# Mutating a nanobody against TnpV

The target is the TnpV protein from Desulfitobacteriaceae.

Target sequence: MKKHIADKKSGISYTRNGDYHISGLDSQKQEYEIRRFGREHLQYLKENQPMMYTEFLLSGRINAYLHEVDIKAMEMINRLVREYSLQQGVTEQLKAKNQMEWVGRMNNIRNAVEEVVRNEITS

Starting nanobody, numbered sequentially along the chain: QVQLQESGGGVVGPGGSLRLACAFSGRTFSKYSMAWFRQTPGEERDFVAAIYVILGISSYGDFVEGRFTITRDNAKNTVNLQMNFLKPEDTADYYCAASRGVFFLMSRGYWGQGTQVTVSS

Predicted starting complex, target first:
Amino acid sequence: MKKHIADKKSGISYTRNGDYHISGLDSQKQEYEIRRFGREHLQYLKENQPMMYTEFLLSGRINAYLHEVDIKAMEMINRLVREYSLQQGVTEQLKAKNQMEWVGRMNNIRNAVEEVVRNEITS
Amino acid sequence: QVQLQESGGGVVGPGGSLRLACAFSGRTFSKYSMAWFRQTPGEERDFVAAIYVILGISSYGDFVEGRFTITRDNAKNTVNLQMNFLKPEDTADYYCAASRGVFFLMSRGYWGQGTQVTVSS
Repeated sequence: MKKHIADKKSGISYTRNGDYHISGLDSQKQEYEIRRFGREHLQYLKENQPMMYTEFLLSGRINAYLHEVDIKAMEMINRLVREYSLQQGVTEQLKAKNQMEWVGRMNNIRNAVEEVVRNEITS
Repeated sequence: QVQLQESGGGVVGPGGSLRLACAFSGRTFSKYSMAWFRQTPGEERDFVAAIYVILGISSYGDFVEGRFTITRDNAKNTVNLQMNFLKPEDTADYYCAASRGVFFLMSRGYWGQGTQVTVSS
């Protein structure tokens, strides 16, 4: 439901200040957070599945769908990074012994995993 | 094109073991990631295990707790799920799935018909 970041666990309200949108309780738009993977998938839909894109747009479901794509993509990235890092020996023990090597190897793992996930959501 | 057929399900007592097999029919088995999911009536399918071919890693659902092992045999075009220490809550229909990516549910994965596993005292 919800608008925007809108969870309301904290009761945060926004005002019009540099960094904020006015998205308070009087907003008439339902907001879904759309991040990088959702935006990339949206471009894929527009270019490769125009009938599906149009149907989602006209039914008002496009933003909810793209939000789900973002959630699923991040969940898969987290799972694959965890499993791949264990396979590659990139452990907390390595981090404690050689933090610079750990960071470098973890970055490589994240990049490889993100490429796999991105390729799937844009194909 | 791609067809999957599960086998090896059955009835077993608590603490018992079963070995499920999935036969892959089609070209280029080695390019497919393979997974097992399970489902009880009225619920969504739960992730059990996968072998992701692109990264060469295996993954398991949290409820597996080290009891199951997924293996792949490219010479026989099969994937197996060895299930040990079975519990009544493992009772479900078990489905084999194949995907050229990592998303079995979101992407167009191929699915078998399922094989029933029943764990009862």

All structures and effects on binding here are computed predictions, not laboratory measurements.

## Tyrosine 52 to asparagine, glycine 56 to leucine

How do these CDR2 mutations fare? The calculation strongly disfavors them, leaving no reliable pose. In the starting design, which stays, Tyr52 rests against the target's Leu80 and the Gly56 backbone hydrogen-bonds to its Gln87. Small, polar asparagine may cover that leucine poorly.

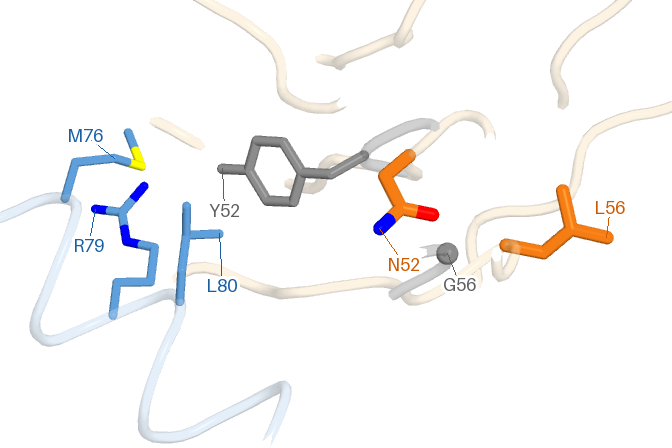
Tyrosine 52 to asparagine and glycine 56 to leucine, overlaid on the earlier pose near Met76, Arg79 and Leu80, with old side chains gray, new ones orange and target residues blue. Throughout, dashed lines are the polar contacts of just the one model drawn; a bond that most other predictions lack is treated as absent in the text.

## Glycine 56 to histidine, isoleucine 57 to leucine

What about this neighboring pair? The mutant ranks better and becomes the running best. His56 keeps the backbone hydrogen bond to the target's Gln87, while Leu57 still meets the target's Glu83, Tyr84 and Gln87 but gives up Leu80. These contacts do not explain the gain.

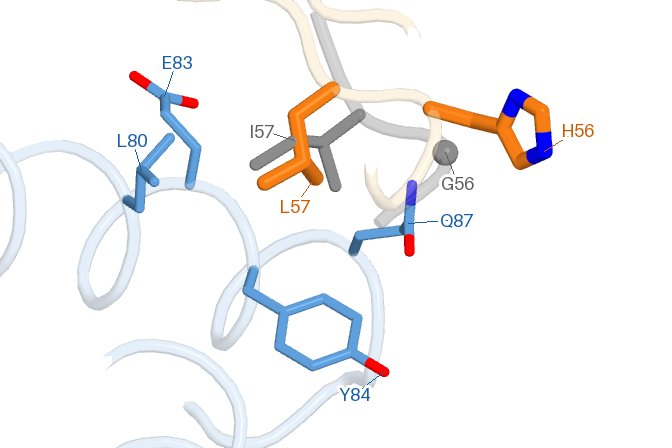
Glycine 56 to histidine and isoleucine 57 to leucine, beside target Leu80, Glu83, Tyr84 and Gln87.

## Phenylalanine 103 to asparagine, leucine 105 to aspartate

What do polar residues do in CDR3? They rank far worse, with no dependable pose. Phe103 spans the target's Lys72, Ala73, Met76, Val117, Glu120 and Ile121, whereas Leu105 only grazes Lys72. Asparagine probably suits this largely hydrophobic patch poorly, though the aspartate may share responsibility.

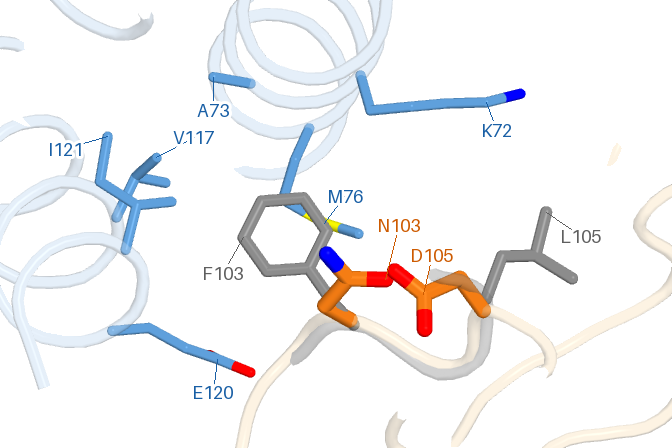
Phenylalanine 103 to asparagine and leucine 105 to aspartate, overlaid near target Lys72, Met76 and Val117.

## Isoleucine 54 to tyrosine, serine 58 to asparagine

Where does this CDR2 mutant land? It ranks worse than the running best. Ile54 sits against the target's Val116, which Tyr54 hardly reaches, and position 58's faint contact moves from target Glu83 to Gln87. The binder's Ser59 trades its packing against target Arg79 and Glu83 for a hydrogen bond to Glu83, and its Phe103 leaves target Ala73. Looser packing may explain the decline.

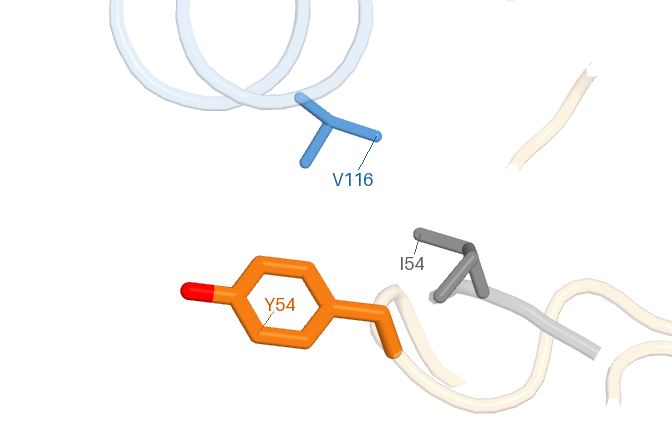
Isoleucine 54 to tyrosine, beside target Val116.

## Leucine 57 to threonine, phenylalanine 103 to tyrosine

How are two new hydroxyls received? They are heavily disfavored, and the pose becomes uncertain. Threonine offers less nonpolar surface than Leu57 to the target's Tyr84, and tyrosine may bury a polar group near the target's Met76 and Val117. Either could be costly.

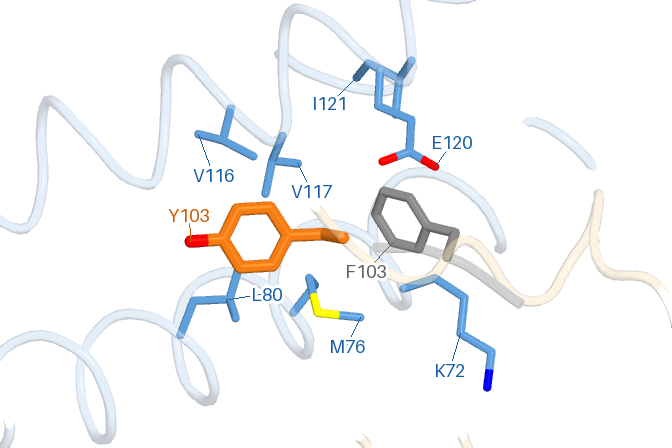
Phenylalanine 103 to tyrosine, overlaid near target Met76, Val117 and Ile121.

## Leucine 55 to tyrosine, serine 59 to leucine

What follows from enlarging these CDR2 residues? The mutant ranks far worse and cannot be placed reliably. Leu55 meets the target's Tyr84 and bonds to its Gln87 through the backbone. Ser59 lies against the target's charged Arg79 and Glu83, where a bulky hydrophobic residue may fit badly.

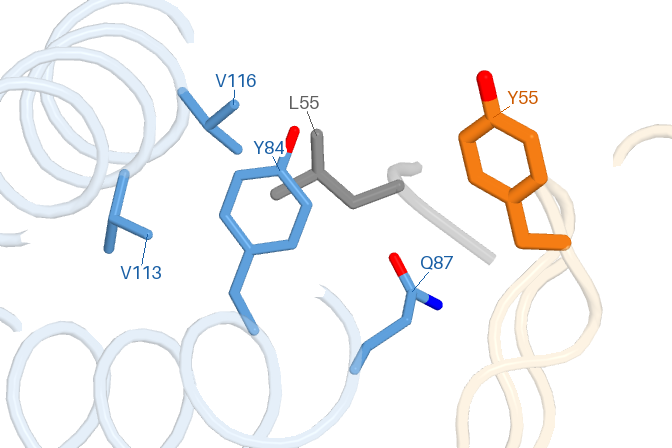
Leucine 55 to tyrosine, overlaid near target Tyr84, Gln87 and Val116.

## Tyrosine 52 to histidine, glycine 101 to serine

How does this pairing of CDR2 and CDR3 mutations do? The calculation disfavors it by a wide margin. His52 retains tyrosine's contacts with the target's Met76 and Leu80 and adds Val116, and both new residues hydrogen-bond to target Glu120, which Gly101 only brushed. But the pose shifts, and the binder's His56 and Leu57 lose target Gln87, with Leu57 also leaving Glu83. New bonds may not repay a displaced CDR2.

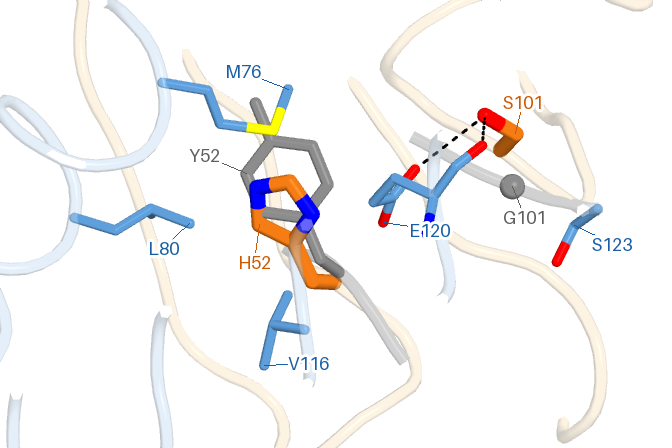
Tyrosine 52 to histidine and glycine 101 to serine near target Met76, Leu80 and Glu120, with the old binder overlaid on the new pose.

## Serine 58 to tyrosine, phenylalanine 103 to leucine

What happens when one loop gains a ring and another loses one? The mutant is favored and replaces the running best. Tyr58, like serine, only skims the target's Glu83. Leu103 covers less than phenylalanine but keeps target Met76 and Glu120, including the backbone hydrogen bond to Glu120. As the pose shifts, the binder's Ser59 bonds to target Glu83, and its Met106 leaves target Val69 and Lys72. Leucine may let the loop settle differently, but neither mutation can be credited alone.

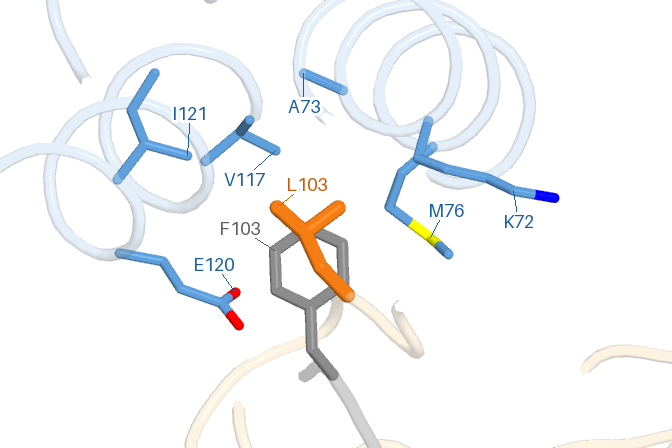
Phenylalanine 103 to leucine, beside target Lys72, Met76, Val117 and Glu120.

## Tyrosine 52 to serine, arginine 108 to tyrosine

And if a tyrosine leaves CDR2 while another enters CDR3? The result ranks far worse, without a trustworthy pose. Serine probably cannot cover the target's Met76 and Leu80 as Tyr52 does. Arg108 hydrogen-bonds to the target's Gln49 and Tyr65 and lies along Met52 and Tyr65, a double role that a rigid ring may not fill.

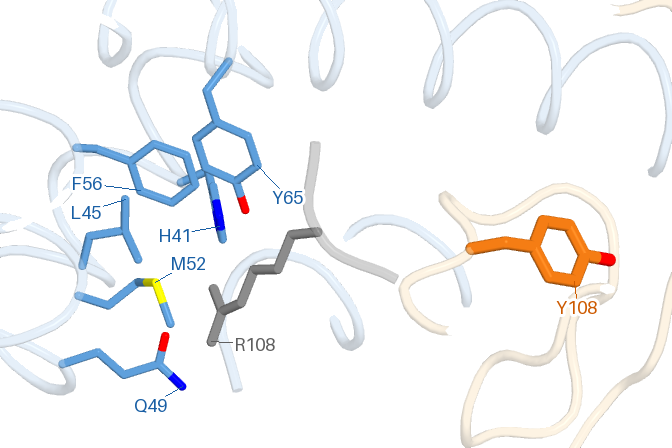
Arginine 108 to tyrosine, overlaid near target Gln49, Met52 and Tyr65.

## Histidine 56 to serine, arginine 108 to leucine

How does this combination compare? It is strongly disfavored, and no clear pose emerges. His56 bonds to the target's Gln87 through its backbone, which serine could also do. Leucine, however, cannot make Arg108's side-chain hydrogen bonds to target Gln49 and Tyr65, a plausible cause.

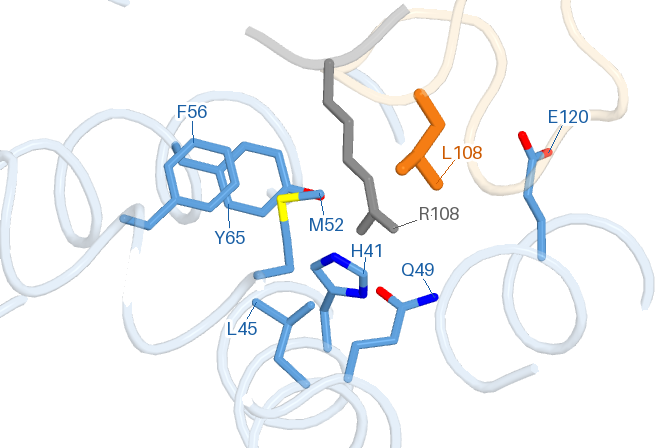
Arginine 108 to leucine, overlaid near target Gln49, Met52, Tyr65 and Glu120.

## Tyrosine 52 to asparagine, valine 102 to aspartate

What does the calculation make of these polar replacements? It ranks them far worse and finds no convincing pose. Tyr52 and Val102 both cover the target's Met76 and Leu80, with Val102 also reaching Val116. Aspartate would bring a charge onto this hydrophobic patch, close to the like-charged target Glu120.

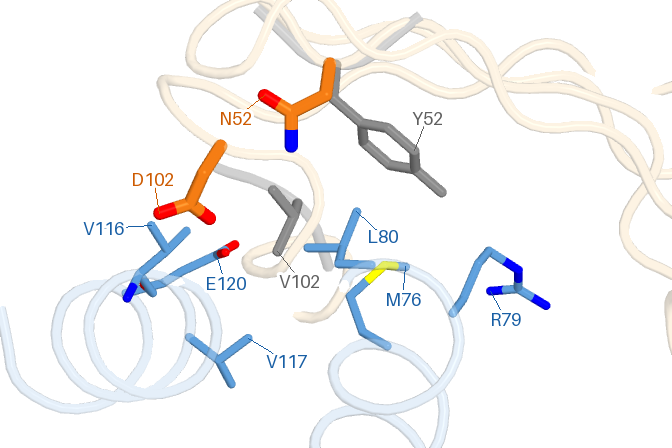
Tyrosine 52 to asparagine and valine 102 to aspartate, overlaid near target Met76, Leu80, Val116 and Glu120.

## Serine 59 to glutamate, arginine 108 to leucine

What comes of making the binder more negative here? The mutant is sharply disfavored, its placement unresolved. Ser59 hydrogen-bonds to the target's Glu83, which a glutamate would probably repel. Arginine's bonds to target Gln49 and Tyr65 are also forfeited.

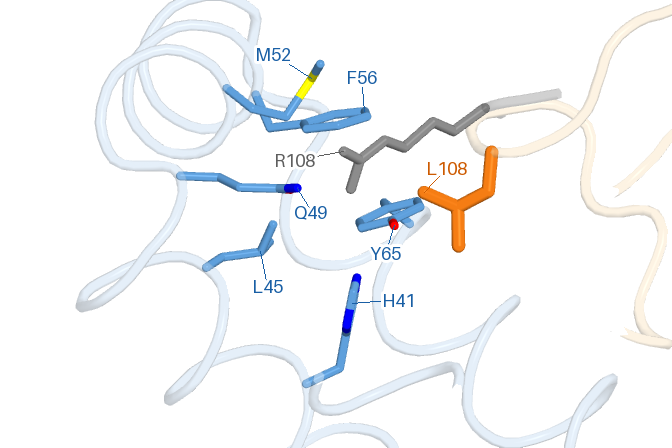
Arginine 108 to leucine, overlaid near target Leu45, Gln49, Met52 and Tyr65.

## Phenylalanine 104 to histidine, leucine 105 to arginine

How does CDR3 take these adjacent mutations? They rank far worse, with no credible pose. Phe104 has only marginal contact with the target's Glu68, while Leu105 rests on Glu68 and Lys72. Arginine might pair with that glutamate or be repelled by the lysine, so the cause is unclear.

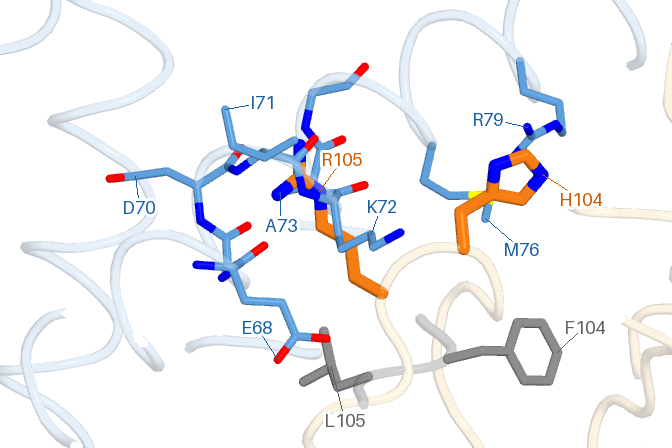
Phenylalanine 104 to histidine and leucine 105 to arginine, overlaid near target Glu68 and Lys72.

## Isoleucine 54 to phenylalanine, leucine 55 to glutamate

What do a ring and an acid do in CDR2? The calculation favors them, making this the running best. Where Ile54 meets only the target's Val116, Phe54 also reaches Tyr84, Ala112 and Val113. Glu55 keeps leucine's contact with target Tyr84, drops Val116 and gains a backbone hydrogen bond to Gln87. The binder's His56 and Ser59 lose their bonds to target Gln87 and Glu83, respectively. Fuller hydrophobic coverage plausibly helps, though the two mutations are never separated.

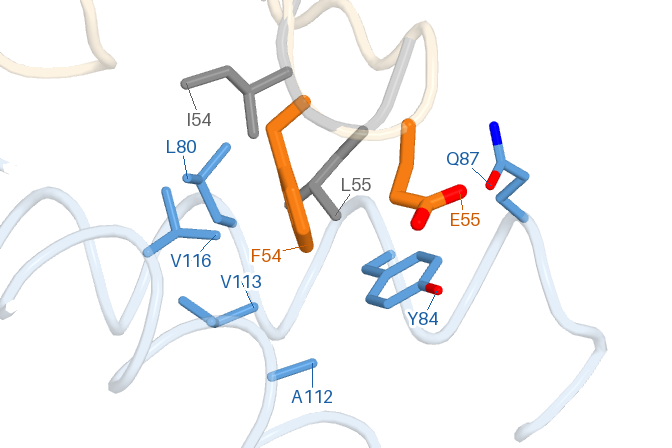
Isoleucine 54 to phenylalanine and leucine 55 to glutamate, beside target Tyr84, Gln87, Val113 and Val116.

## Glycine 101 to tryptophan, valine 102 to leucine

What does added bulk do in CDR3? The mutant ranks far worse and has no settled pose. Gly101 just brushes the target's Glu120, while Val102 nestles among target Met76, Leu80 and Val116 and bonds to Glu120 through its backbone. Larger residues may distort this stretch of loop.

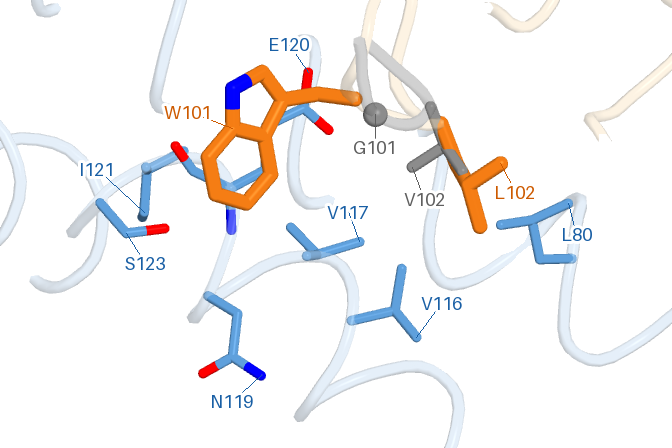
Glycine 101 to tryptophan and valine 102 to leucine, overlaid near target Leu80, Val116 and Glu120.

## Tyrosine 58 to arginine, serine 59 to threonine

How does this end of CDR2 respond? The pair is heavily disfavored, with the pose in doubt. Tyr58 scarcely meets the target's Glu83, and Ser59 lies against Arg79 and Glu83. Threonine's extra methyl may crowd them, but the contacts offer no firm explanation.

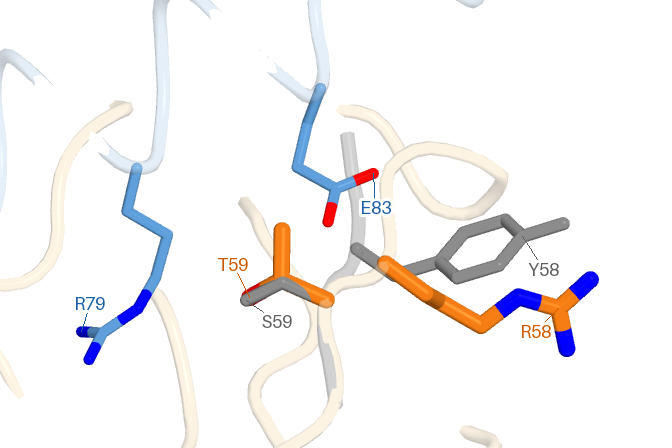
Tyrosine 58 to arginine and serine 59 to threonine, overlaid near target Arg79 and Glu83.

## Histidine 56 to glycine, leucine 103 to phenylalanine

What if two starting residues return? The mutant ranks far worse. Position 56 only grazes the target's Gln87 either way, and Phe103 adds target Lys72 and Val117 to leucine's contacts. Yet the pose shifts: the binder's Leu105 leaves target Glu68 and Lys72, and its Met106 loses a backbone bond to Glu68, while its Arg108 gains a bond to target Ser123. The ring's extra contacts may come at its neighbors' expense.

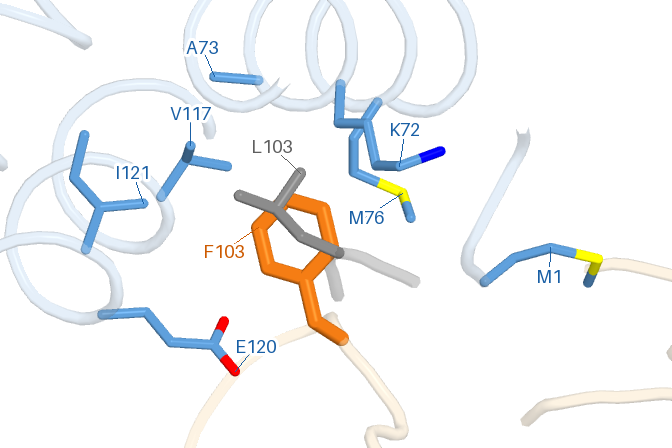
Leucine 103 to phenylalanine, beside target Lys72, Met76, Val117 and Glu120.

## Phenylalanine 54 to tyrosine, glycine 101 to valine

Where do these two enlargements rank? They come out far worse, with no reliable pose. Tyrosine's hydroxyl may sit badly among the target's Ala112, Val113 and Val116, consistent with the earlier Tyr54 mutant. Valine may also restrict the backbone where Gly101 passes target Glu120.

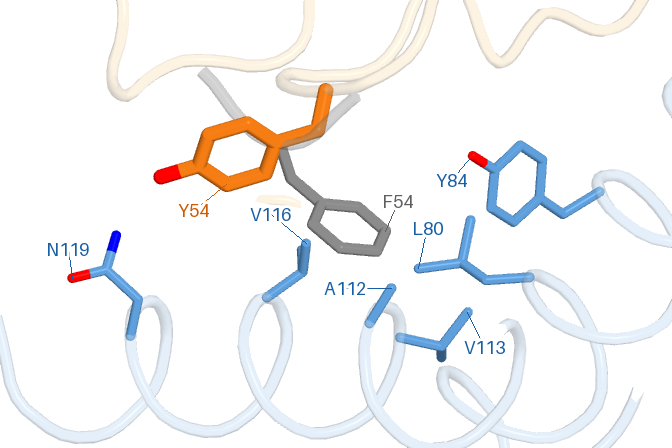
Phenylalanine 54 to tyrosine, overlaid near target Tyr84, Ala112, Val113 and Val116.

## What TnpV wants from a binder

The best design carries Phe54, Glu55, His56, Leu57, Tyr58 and Leu103. It ranks far better than the start, and its interface is confidently predicted.

Final sequence: QVQLQESGGGVVGPGGSLRLACAFSGRTFSKYSMAWFRQTPGEERDFVAAIYVFEHLYSYGDFVEGRFTITRDNAKNTVNLQMNFLKPEDTADYYCAASRGVLFLMSRGYWGQGTQVTVSS

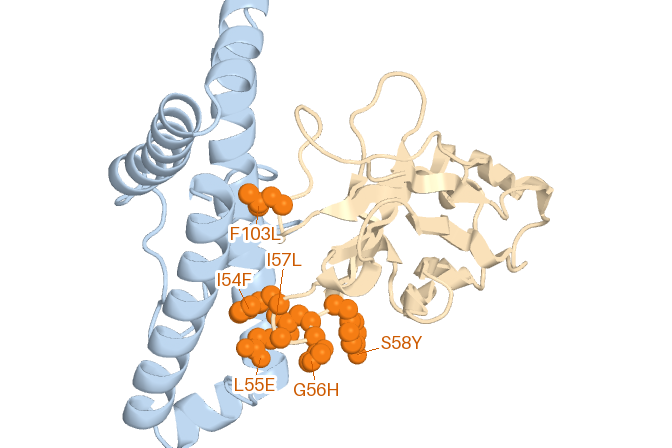
The final complex, with the target pale blue, the binder pale orange and side chains differing from the start as orange spheres.

The predictions favor hydrophobic coverage of the target's helices: binder Tyr52, Val102 and Leu103 over the patch around Met76 and Leu80, Phe54 between Tyr84 and Val116, Leu57 against Tyr84, and Leu105 along Glu68 and Lys72. Polar anchors surround this core. The binder's Glu55 backbone bonds to target Gln87, its Ser99 and the backbone at 102 and 103 to Glu120, its Met106 backbone and Ser107 to Glu68, and its Arg108 to Gln49 and Tyr65.

Because mutations come in pairs, single-position lessons remain inferences. The predictions favor keeping binder positions 59 and 101 small and retaining Tyr52 and Arg108. They argue against tyrosine at 54, polar groups at 102, 103 and 105, and extra contacts that pull either loop from its anchors.